# Shaping a minibinder for a leucine-rich repeat protein

The starting design is a 93-residue minibinder that lays two helices across its target, a leucine-rich repeat domain-containing protein from Ruminococcus sp.

Target sequence: MDYLIENGVLIKVIDPEPSVIIPDSVRIIGSVAFLGCENITDVVIPKSVISIEKFAFAGCNKIEKITIPDSVKNIDFYAFAGCKNLCEVKILAKEVKINTYAFVDNTRLKHITIQSSISKG

Starting design: MKKKDIKKLAEVLDSFVEINERAIKRAKRKDKDVAKITFSVLSAIYEYMDKGLPPKEFAKKLLDRYDKTADEFPGFKFTKEEKKEFEEIIKEL

Structure prediction before any mutation:
Amino acid sequence: MDYLIENGVLIKVIDPEPSVIIPDSVRIIGSVAFLGCENITDVVIPKSVISIEKFAFAGCNKIEKITIPDSVKNIDFYAFAGCKNLCEVKILAKEVKINTYAFVDNTRLKHITIQSSISKG
Amino acid sequence: MKKKDIKKLAEVLDSFVEINERAIKRAKRKDKDVAKITFSVLSAIYEYMDKGLPPKEFAKKLLDRYDKTADEFPGFKFTKEEKKEFEEIIKEL
Repeated sequence: MDYLIENGVLIKVIDPEPSVIIPDSVRIIGSVAFLGCENITDVVIPKSVISIEKFAFAGCNKIEKITIPDSVKNIDFYAFAGCKNLCEVKILAKEVKINTYAFVDNTRLKHITIQSSISKG
Repeated sequence: MKKKDIKKLAEVLDSFVEINERAIKRAKRKDKDVAKITFSVLSAIYEYMDKGLPPKEFAKKLLDRYDKTADEFPGFKFTKEEKKEFEEIIKEL
């Protein structure tokens, strides 16, 4: 498994393994990075990531759950389109811009959980 | 697929979405209709990637598939100018 990364942009994962930990040098998950990666079951998005671009995870059919770290400010058009088995999206960020169609055509996705930071108390 | 083709495919998809977003905003359509268009677009993308189409042929076929799908959803059609914009990108591939 290799990562094509340029200037902090993950352009494409090559020959992905089922479990992927995106390197912490990545700031932007690029528009075709995981497009159509049907074998990936688990992806860890590091806190270095601030943007998930158009189509980035489109058609990742074996991912069931994903956590969006609190660093992410943008989830773009079609970013998770057609993820047929995606049933849980946990968003840790309070101030993320999510395109209305970022999760379009996800037949098993019933709800998106948004978690806020909880102050002491 | 070669590194240069991956970058060209990313460029094609970025340009496609920019024009598609304009069409969606113009149409002011229900999410259900957008989901139907999306299904057709993704199906085409997977088919053409599986066939290993070069980026130029990929882009031409994607535009054609979208246009035919939009016949059933007229508000989603690309304008003549939008089609030309995408065709200019194709010429540079």

Helix 1 runs from the target's Leu4 and Glu6, past Val32 and Phe55, to Phe77 and Tyr101. Helix 2 returns alongside it, over the target's Tyr78, Ala81 and Leu35. Nothing here has been assayed: the structures and all effects on binding are computed predictions.

Each design is built from, and compared with, the best so far, called the incumbent. Replacements are always in the binder, and the residues they contact are the target's.

## Design 1

Problem: How does changing Lys3 to Arg, Val17 to Trp and Thr38 to Ala compare with the start?

Solution: It ranks worse. Originally Lys3 forms a salt bridge with the target's Glu6, Val17 lies against Lys54, Phe55 and Phe77, and Thr38 hydrogen-bonds to Tyr78. The variant cannot be placed reliably, so its contacts offer no explanation.

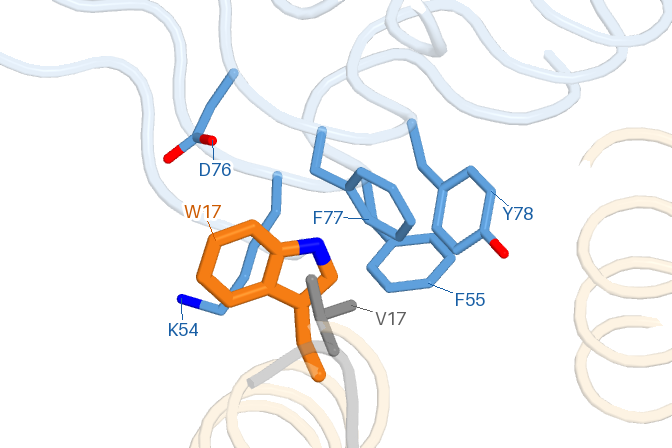
Val17 to Trp near the target's Phe55 and Phe77, with the old side chain gray, the new one orange and target residues blue. In every panel, a dashed line is a polar contact in that particular model; the description keeps to bonds found in a majority of the models.

## Design 2

Problem: What follows from Val41 to Thr in helix 2?

Solution: The replacement is predicted to be harmless, with little change in rank. Neither side chain keeps steady contact with the target, which may be why the added hydroxyl hardly matters. The start remains the incumbent.

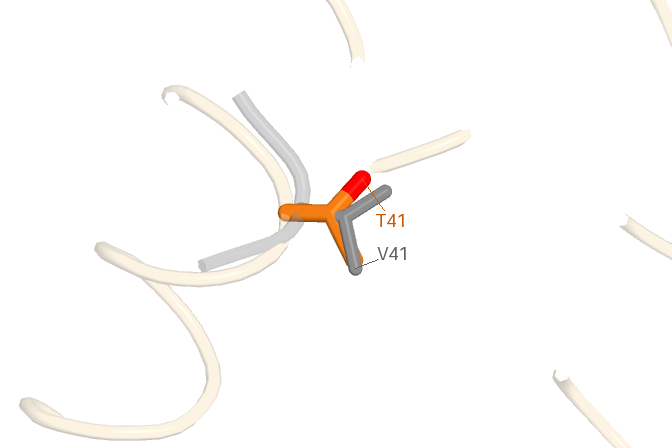
Val41 to Thr, with no target residue close enough to draw.

## Design 3

Problem: How does helix 2 take Val34 to Lys, Thr38 to Ala and Phe39 to Ala?

Solution: The design ranks about level and is not adopted. Lys34 keeps valine's contact with the target's Tyr101 and adds a backbone hydrogen bond. Ala38 still touches Tyr78 but cannot hydrogen-bond to it, and Ala39 loses Asp105. Gains and losses may cancel.

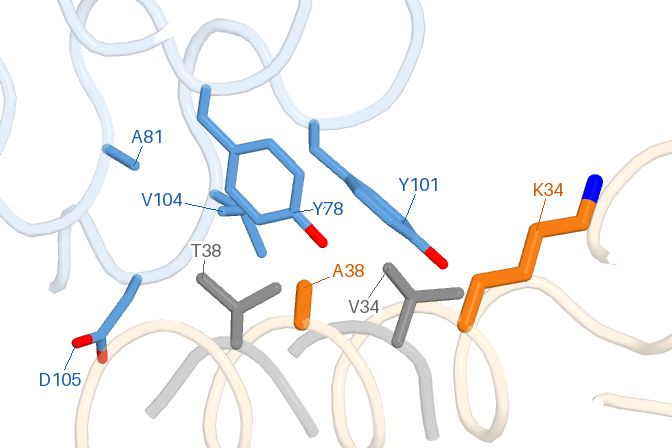
Thr38 to Ala and Val34 to Lys by the target's Tyr78 and Tyr101.

## Design 4

Problem: What comes of Asp14 to Glu, Thr38 to Ala and Leu42 to Ile?

Solution: This is a far better predicted binder, and it becomes the incumbent. The longer Glu14 keeps the hydrogen bond to the target's Ser31 and also rests against it. Ala38 touches Tyr78 without threonine's hydrogen bond, and Ile42 adds Ala58 to its Phe55 and Ala81 contacts. The binder's Glu21 also gains a salt bridge with Lys54. The helices may seat more snugly, though no single replacement can take the credit.

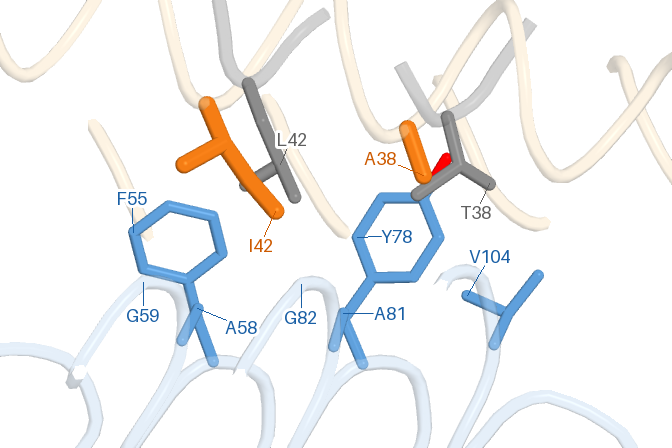
Leu42 to Ile and Thr38 to Ala by the target's Phe55, Ala58 and Tyr78.

## Design 5

Problem: How does a design with Leu13 to Ala, Met49 to Ile and Lys84 to Glu fare?

Solution: Predicted affinity is much lower. Leu13 spans the target's Val32 and Leu35, whereas alanine reaches only Val32, and the binder's Glu14 loses its hydrogen bond to Ser31. Position 49 still meets Leu35, and position 84, in helix 4, has no steady contact either way. Thinner hydrophobic packing at 13 is a plausible cause.

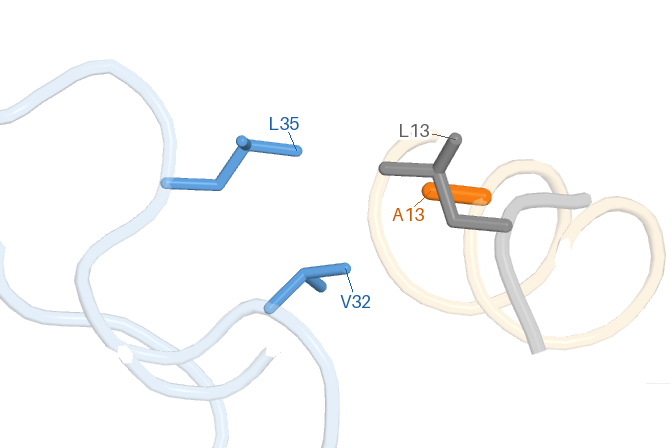
Leu13 to Ala beside the target's Val32 and Leu35.

## Design 6

Problem: What is the effect of Ala10 to Val, Val17 to Trp and Ile45 to Val?

Solution: The design ranks far lower. Position 10 stays on the target's Val32, but position 17 loses Phe77 and position 45 loses Phe55. The binder's Glu21 also drops its hydrogen bond to Asn99. Two larger side chains might shift helix 1, but the effects cannot be separated here.

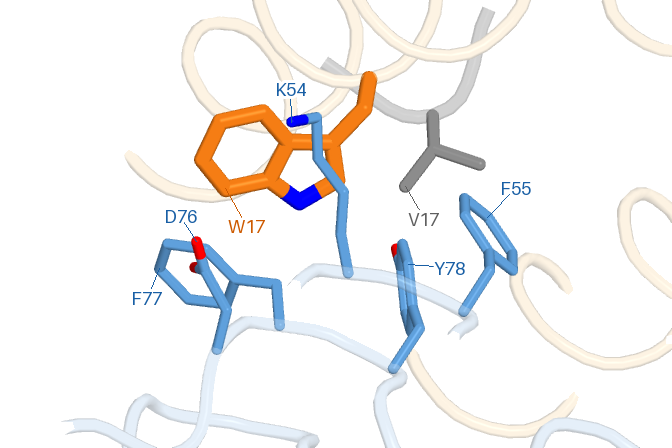
Val17 to Trp among the target's Lys54, Phe55 and Phe77.

## Design 7

Problem: How does helix 1 take Lys7 to His, Ala10 to Asn and Leu13 to Phe?

Solution: The result is a much poorer predicted binder. His7 gives up lysine's salt bridge with the target's Glu6. Polar Asn10 leaves Val32 and only grazes Ser31, while Phe13 keeps Val32 but loses Leu35. This nonpolar patch seems a poor match for the new side chains.

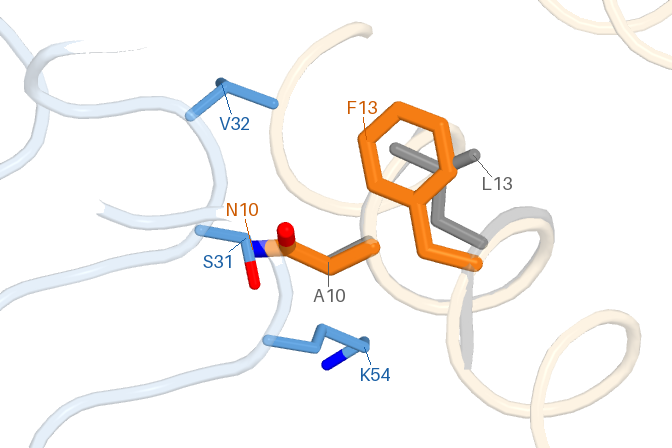
Leu13 to Phe and Ala10 to Asn near the target's Ser31 and Val32, with the old binder laid onto the new pose.

## Design 8

Problem: What does Ile45 to Val do alone?

Solution: It is predicted to be helpful, and this design becomes the incumbent. Valine, one carbon smaller, keeps both the target's Leu35 and Phe55, while the binder's Val17 newly reaches Tyr78. Less bulk may let the helices settle closer. Design 6 carried this same replacement, so a group's result can hide a useful member.

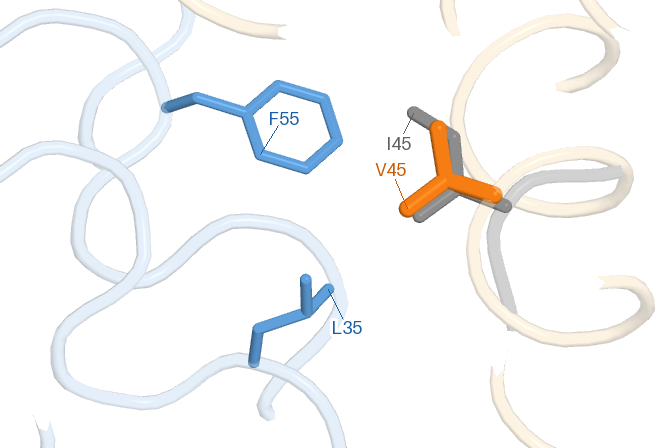
Ile45 to Val against the target's Leu35 and Phe55.

## Design 9

Problem: What happens with Glu21 to Asn, Asp31 to Tyr and Ala38 to Gly?

Solution: The design ranks far worse. In the incumbent, Glu21 pairs with the target's Lys54 and hydrogen-bonds to Asn99, Asp31 hydrogen-bonds to Tyr101, and Ala38 touches Tyr78. No trustworthy pose emerges for the variant. Removing a charge partner and adding a helix-loosening glycine could both contribute.

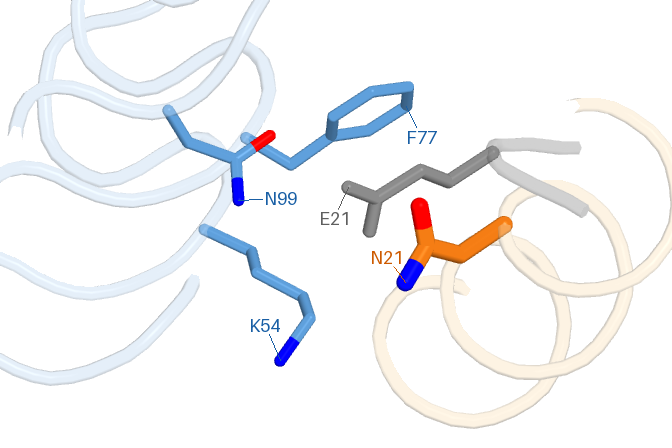
Glu21 to Asn near the target's Lys54, Phe77 and Asn99.

## Design 10

Problem: Where do Glu21 to Ile, Ala35 to Val and Tyr46 to Val leave the design?

Solution: They leave predicted affinity far lower. Ile21 keeps the target's Phe77 but cannot bond to Lys54 or Asn99. Val35 only brushes Asp105, where alanine sat against it. Tyr46 covers Leu35, Gly36, Glu38 and Gly59 and hydrogen-bonds to the Ala58 backbone, whereas valine reaches just Gly36. Both lost polar bonds and lost coverage probably count.

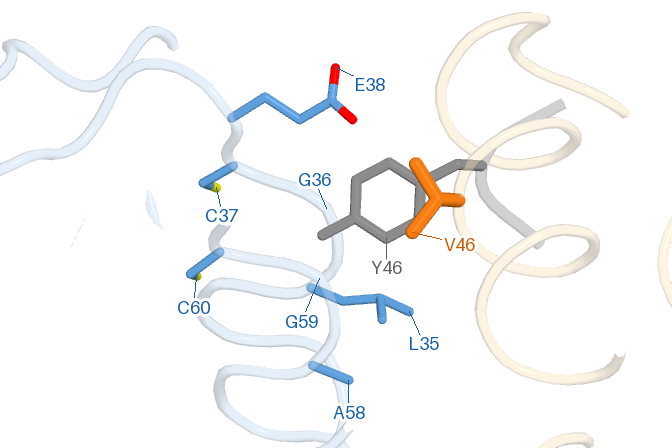
Tyr46 to Val by the target's Leu35, Gly36 and Gly59.

## Design 11

Problem: How do Leu9 to Ile, Ala10 to Tyr and Tyr46 to Met perform together?

Solution: They are predicted to be very harmful. Position 9 loses only a marginal contact. Bulky Tyr10 leaves the target's Val32 for Gly30 and Ser31. Met46 retains Leu35 and Gly36 but loses Glu38, Gly59 and the backbone hydrogen bond, suggesting that hydrophobic length is no substitute for tyrosine's ring and hydroxyl.

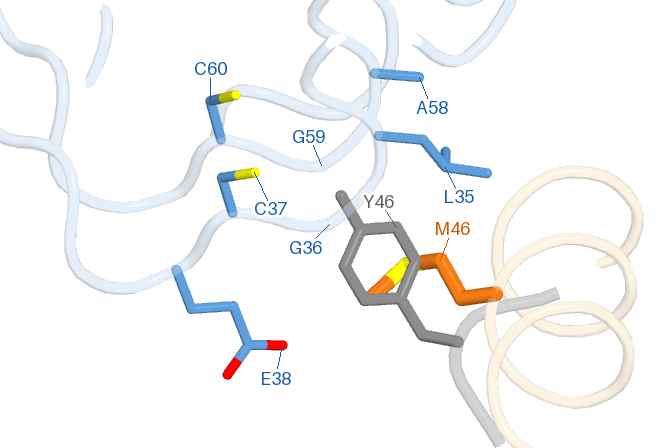
Tyr46 to Met near the target's Leu35, Gly36 and Ala58.

## Design 12

Problem: What does Ala38 to Tyr do in helix 2?

Solution: This replacement alone ranks far worse. Alanine touches only the target's Tyr78, while tyrosine also reaches Ala58, Ala81, Gly82, Val104 and Asp105 and hydrogen-bonds to the Ala81 backbone. Yet the binder's Asn20 stops resting on Tyr78, and its Ile42 loses Ala81. The ring probably wedges its neighbours away, so extra contacts need not mean a better fit.

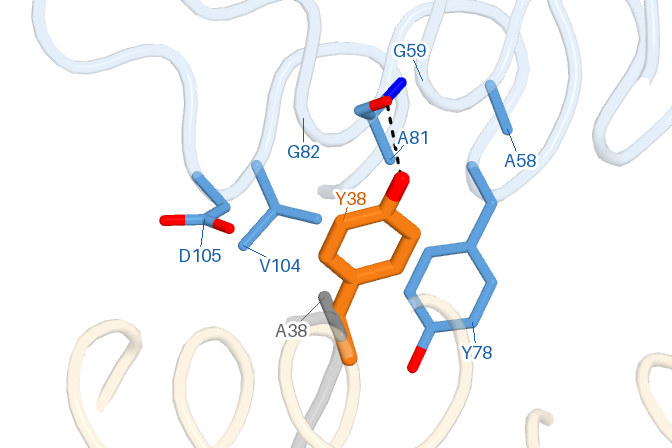
Ala38 to Tyr among the target's Tyr78, Ala81 and Val104.

## Design 13

Problem: What results from Lys7 to Ile, Asp31 to Arg and Phe39 to Arg?

Solution: Predicted affinity is higher, making this the incumbent. Ile7 forfeits the salt bridge with the target's Glu6 and just skims Ile11. Arg31 exchanges a hydrogen bond to Tyr101 for one to the Thr100 backbone. Arg39 trades phenylalanine's contact with the target's Lys84 for a salt bridge with Asp105. That charge pairing is an appealing explanation, but it is not tested alone.

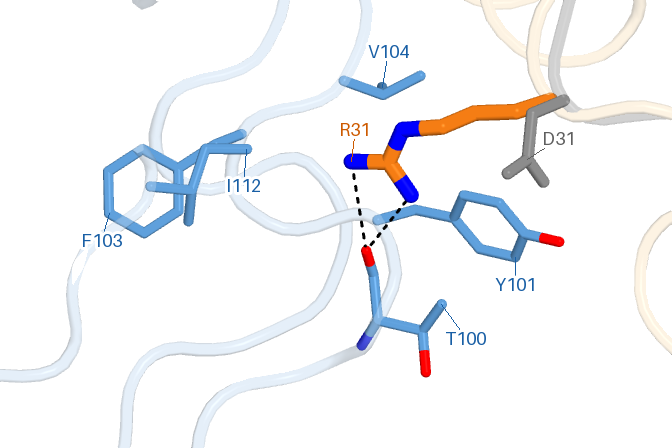
Asp31 to Arg near the target's Thr100 and Tyr101.

## Design 14

Problem: How do Lys3 to Arg, Ala10 to Val and Ile37 to Phe compare with the incumbent?

Solution: They make a poorer predicted binder. Arg3 keeps the target's Leu4 but loses the Glu6 salt bridge, and Phe37 loses a faint touch on Tyr78. Val10 adds Ile11 and Lys12 to its Val32 contact, yet the binder's Leu13 loses Phe55 and Glu14 loses its Ser31 hydrogen bond. Extra bulk at 10 may displace helix 1.

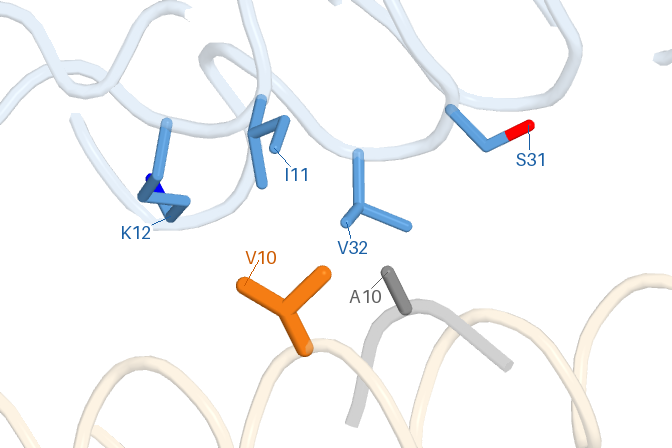
Ala10 to Val beside the target's Ile11, Lys12 and Val32.

## Design 15

Problem: What follows from Ile6 to Val, Ala38 to Thr and Val45 to Ile?

Solution: The design ranks much lower. Val6 keeps the target's Lys12 but no longer reaches Leu4. Thr38 regains its hydrogen bond to Tyr78, and Ile45 keeps Leu35 and Phe55, but the binder's Val17 and Asn20 stop lying against Tyr78. Restored bulk may hold the helices off, consistent with design 8.

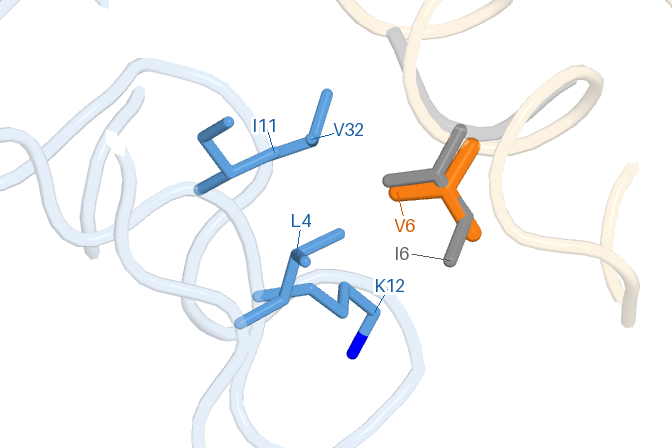
Ile6 to Val near the target's Leu4 and Lys12.

## Design 16

Problem: What is the outcome of Leu13 to His, Ile42 to Met and Tyr46 to Leu?

Solution: Predicted affinity is far lower. His13 keeps the target's Val32 and Phe55 and adds a hydrogen bond to Ser31. Met42, however, swaps Phe55 and Ala81 for Leu35, and Leu46 loses Glu38, Gly59 and the Ala58 backbone bond. Poorer packing along helix 2 likely contributes.

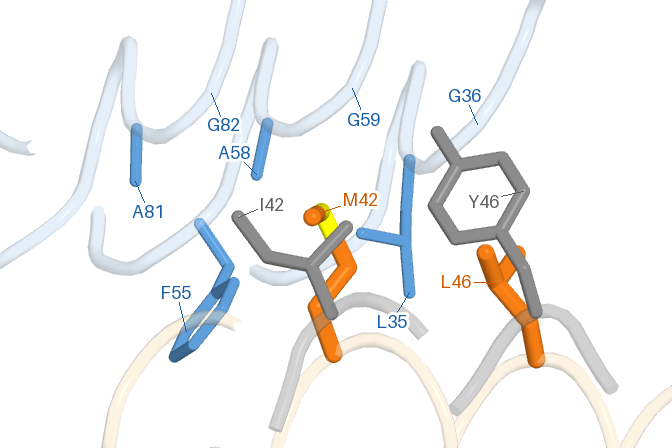
Tyr46 to Leu and Ile42 to Met by the target's Leu35, Phe55 and Ala58.

## Design 17

Problem: How does the binder take Val17 to Gln, Val34 to Tyr and Ile42 to Phe?

Solution: It ranks far worse. The incumbent's Val17 and Ile42 both meet the target's Phe55, and Val34 meets Tyr101. The variant's placement is too uncertain to interpret, though a polar group and two large rings could disrupt these nonpolar contacts.

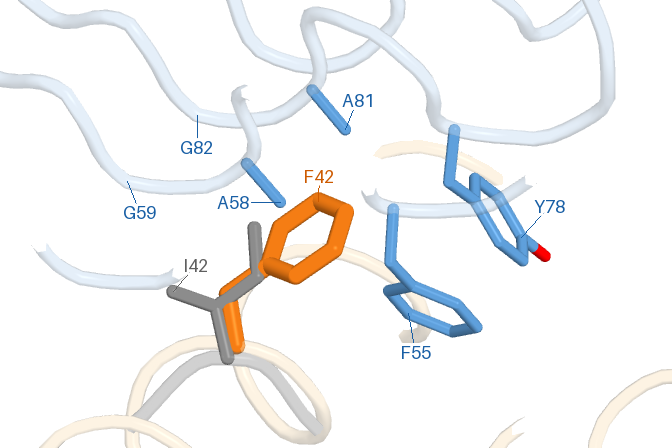
Ile42 to Phe near the target's Phe55, Ala58 and Ala81.

## Design 18

Problem: What do Val34 to Ile, Arg39 to Lys and Tyr46 to Leu do?

Solution: Together they are predicted to be harmful. Position 34 stays on the target's Tyr101. Lys39 touches Asp105 without arginine's salt bridge, and Leu46 keeps only Gly59 of tyrosine's partners. Either loss could explain the decline.

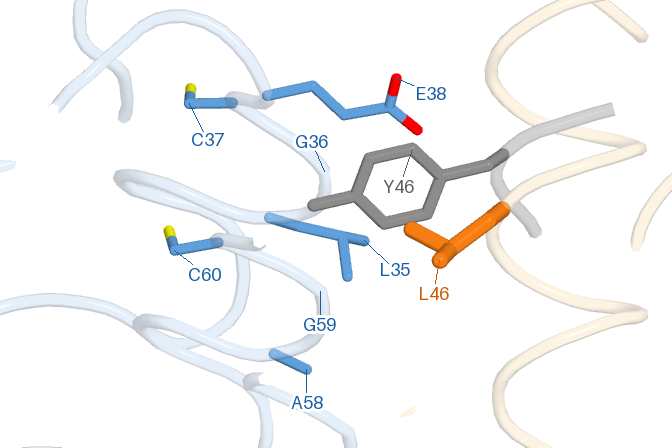
Tyr46 to Leu by the target's Gly36, Ala58 and Gly59.

## Design 19

Problem: What does Val17 to Trp do alone?

Solution: The rank is about the same, so the incumbent stays. Tryptophan keeps the target's Lys54, Phe55 and Tyr78 but loses Phe77, and the binder's Glu14 leaves Ser31. The ring appears tolerated here, so it cannot simply be blamed for designs 1 and 6.

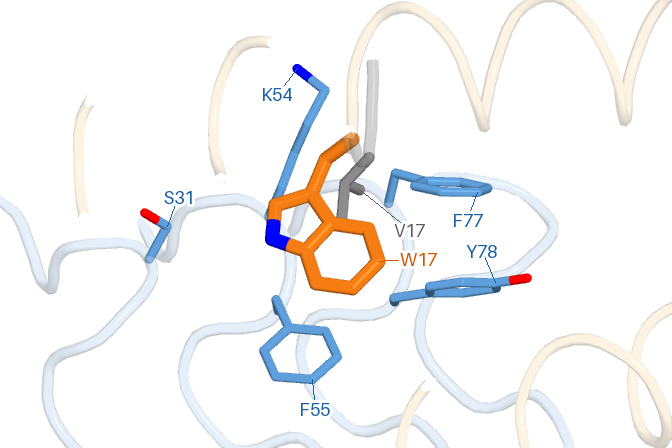
Val17 to Trp among the target's Lys54, Phe55, Phe77 and Tyr78.

## The final design

Design 13 is the best overall, a far better predicted binder than the start, with a confidently modelled interface. It carries Lys7 to Ile, Asp14 to Glu, Asp31 to Arg, Thr38 to Ala, Phe39 to Arg, Leu42 to Ile and Ile45 to Val.

Final sequence: MKKKDIIKLAEVLESFVEINERAIKRAKRKRKDVAKIARSVISAVYEYMDKGLPPKEFAKKLLDRYDKTADEFPGFKFTKEEKKEFEEIIKEL

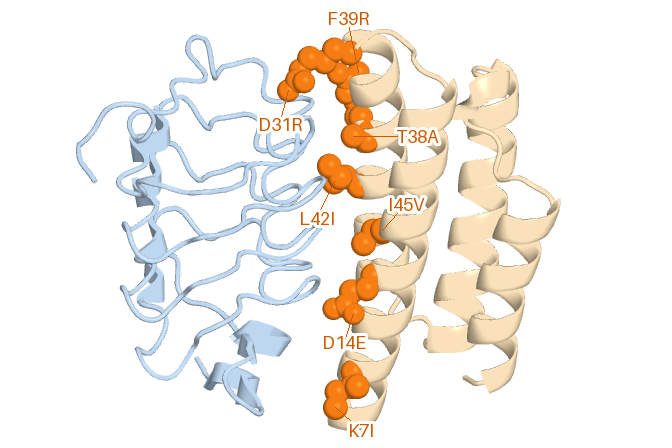
The final complex, with the target pale blue, the binder pale orange and side chains that differ from the start as orange spheres.

## What this target wants

The predictions favor compact, nonpolar side chains at the centre. The binder's Leu13, Val17, Ile42 and Val45 surround the target's Phe55, while Ala10 rests on Val32 and Ala38 on Tyr78. Around them, the favored design has Ile6 on the target's Leu4 and Lys12, and Tyr46 spread over the Gly36 and Gly59 loops with a backbone hydrogen bond.

At the edges, the predictions favor polar partners: the binder's Lys3 for the target's Glu6, Glu14 for Ser31, Glu21 for Lys54 and Asn99, Arg31 for the Thr100 backbone, and Arg39 for Asp105.

The clearest predicted lessons, from single replacements, are to prefer valine over isoleucine at binder position 45 and to avoid tyrosine's bulk at 38. Grouped replacements also argue, less directly, against enlarging Ala10, replacing Leu13, Ile42 or Tyr46, and removing the charge of Glu21.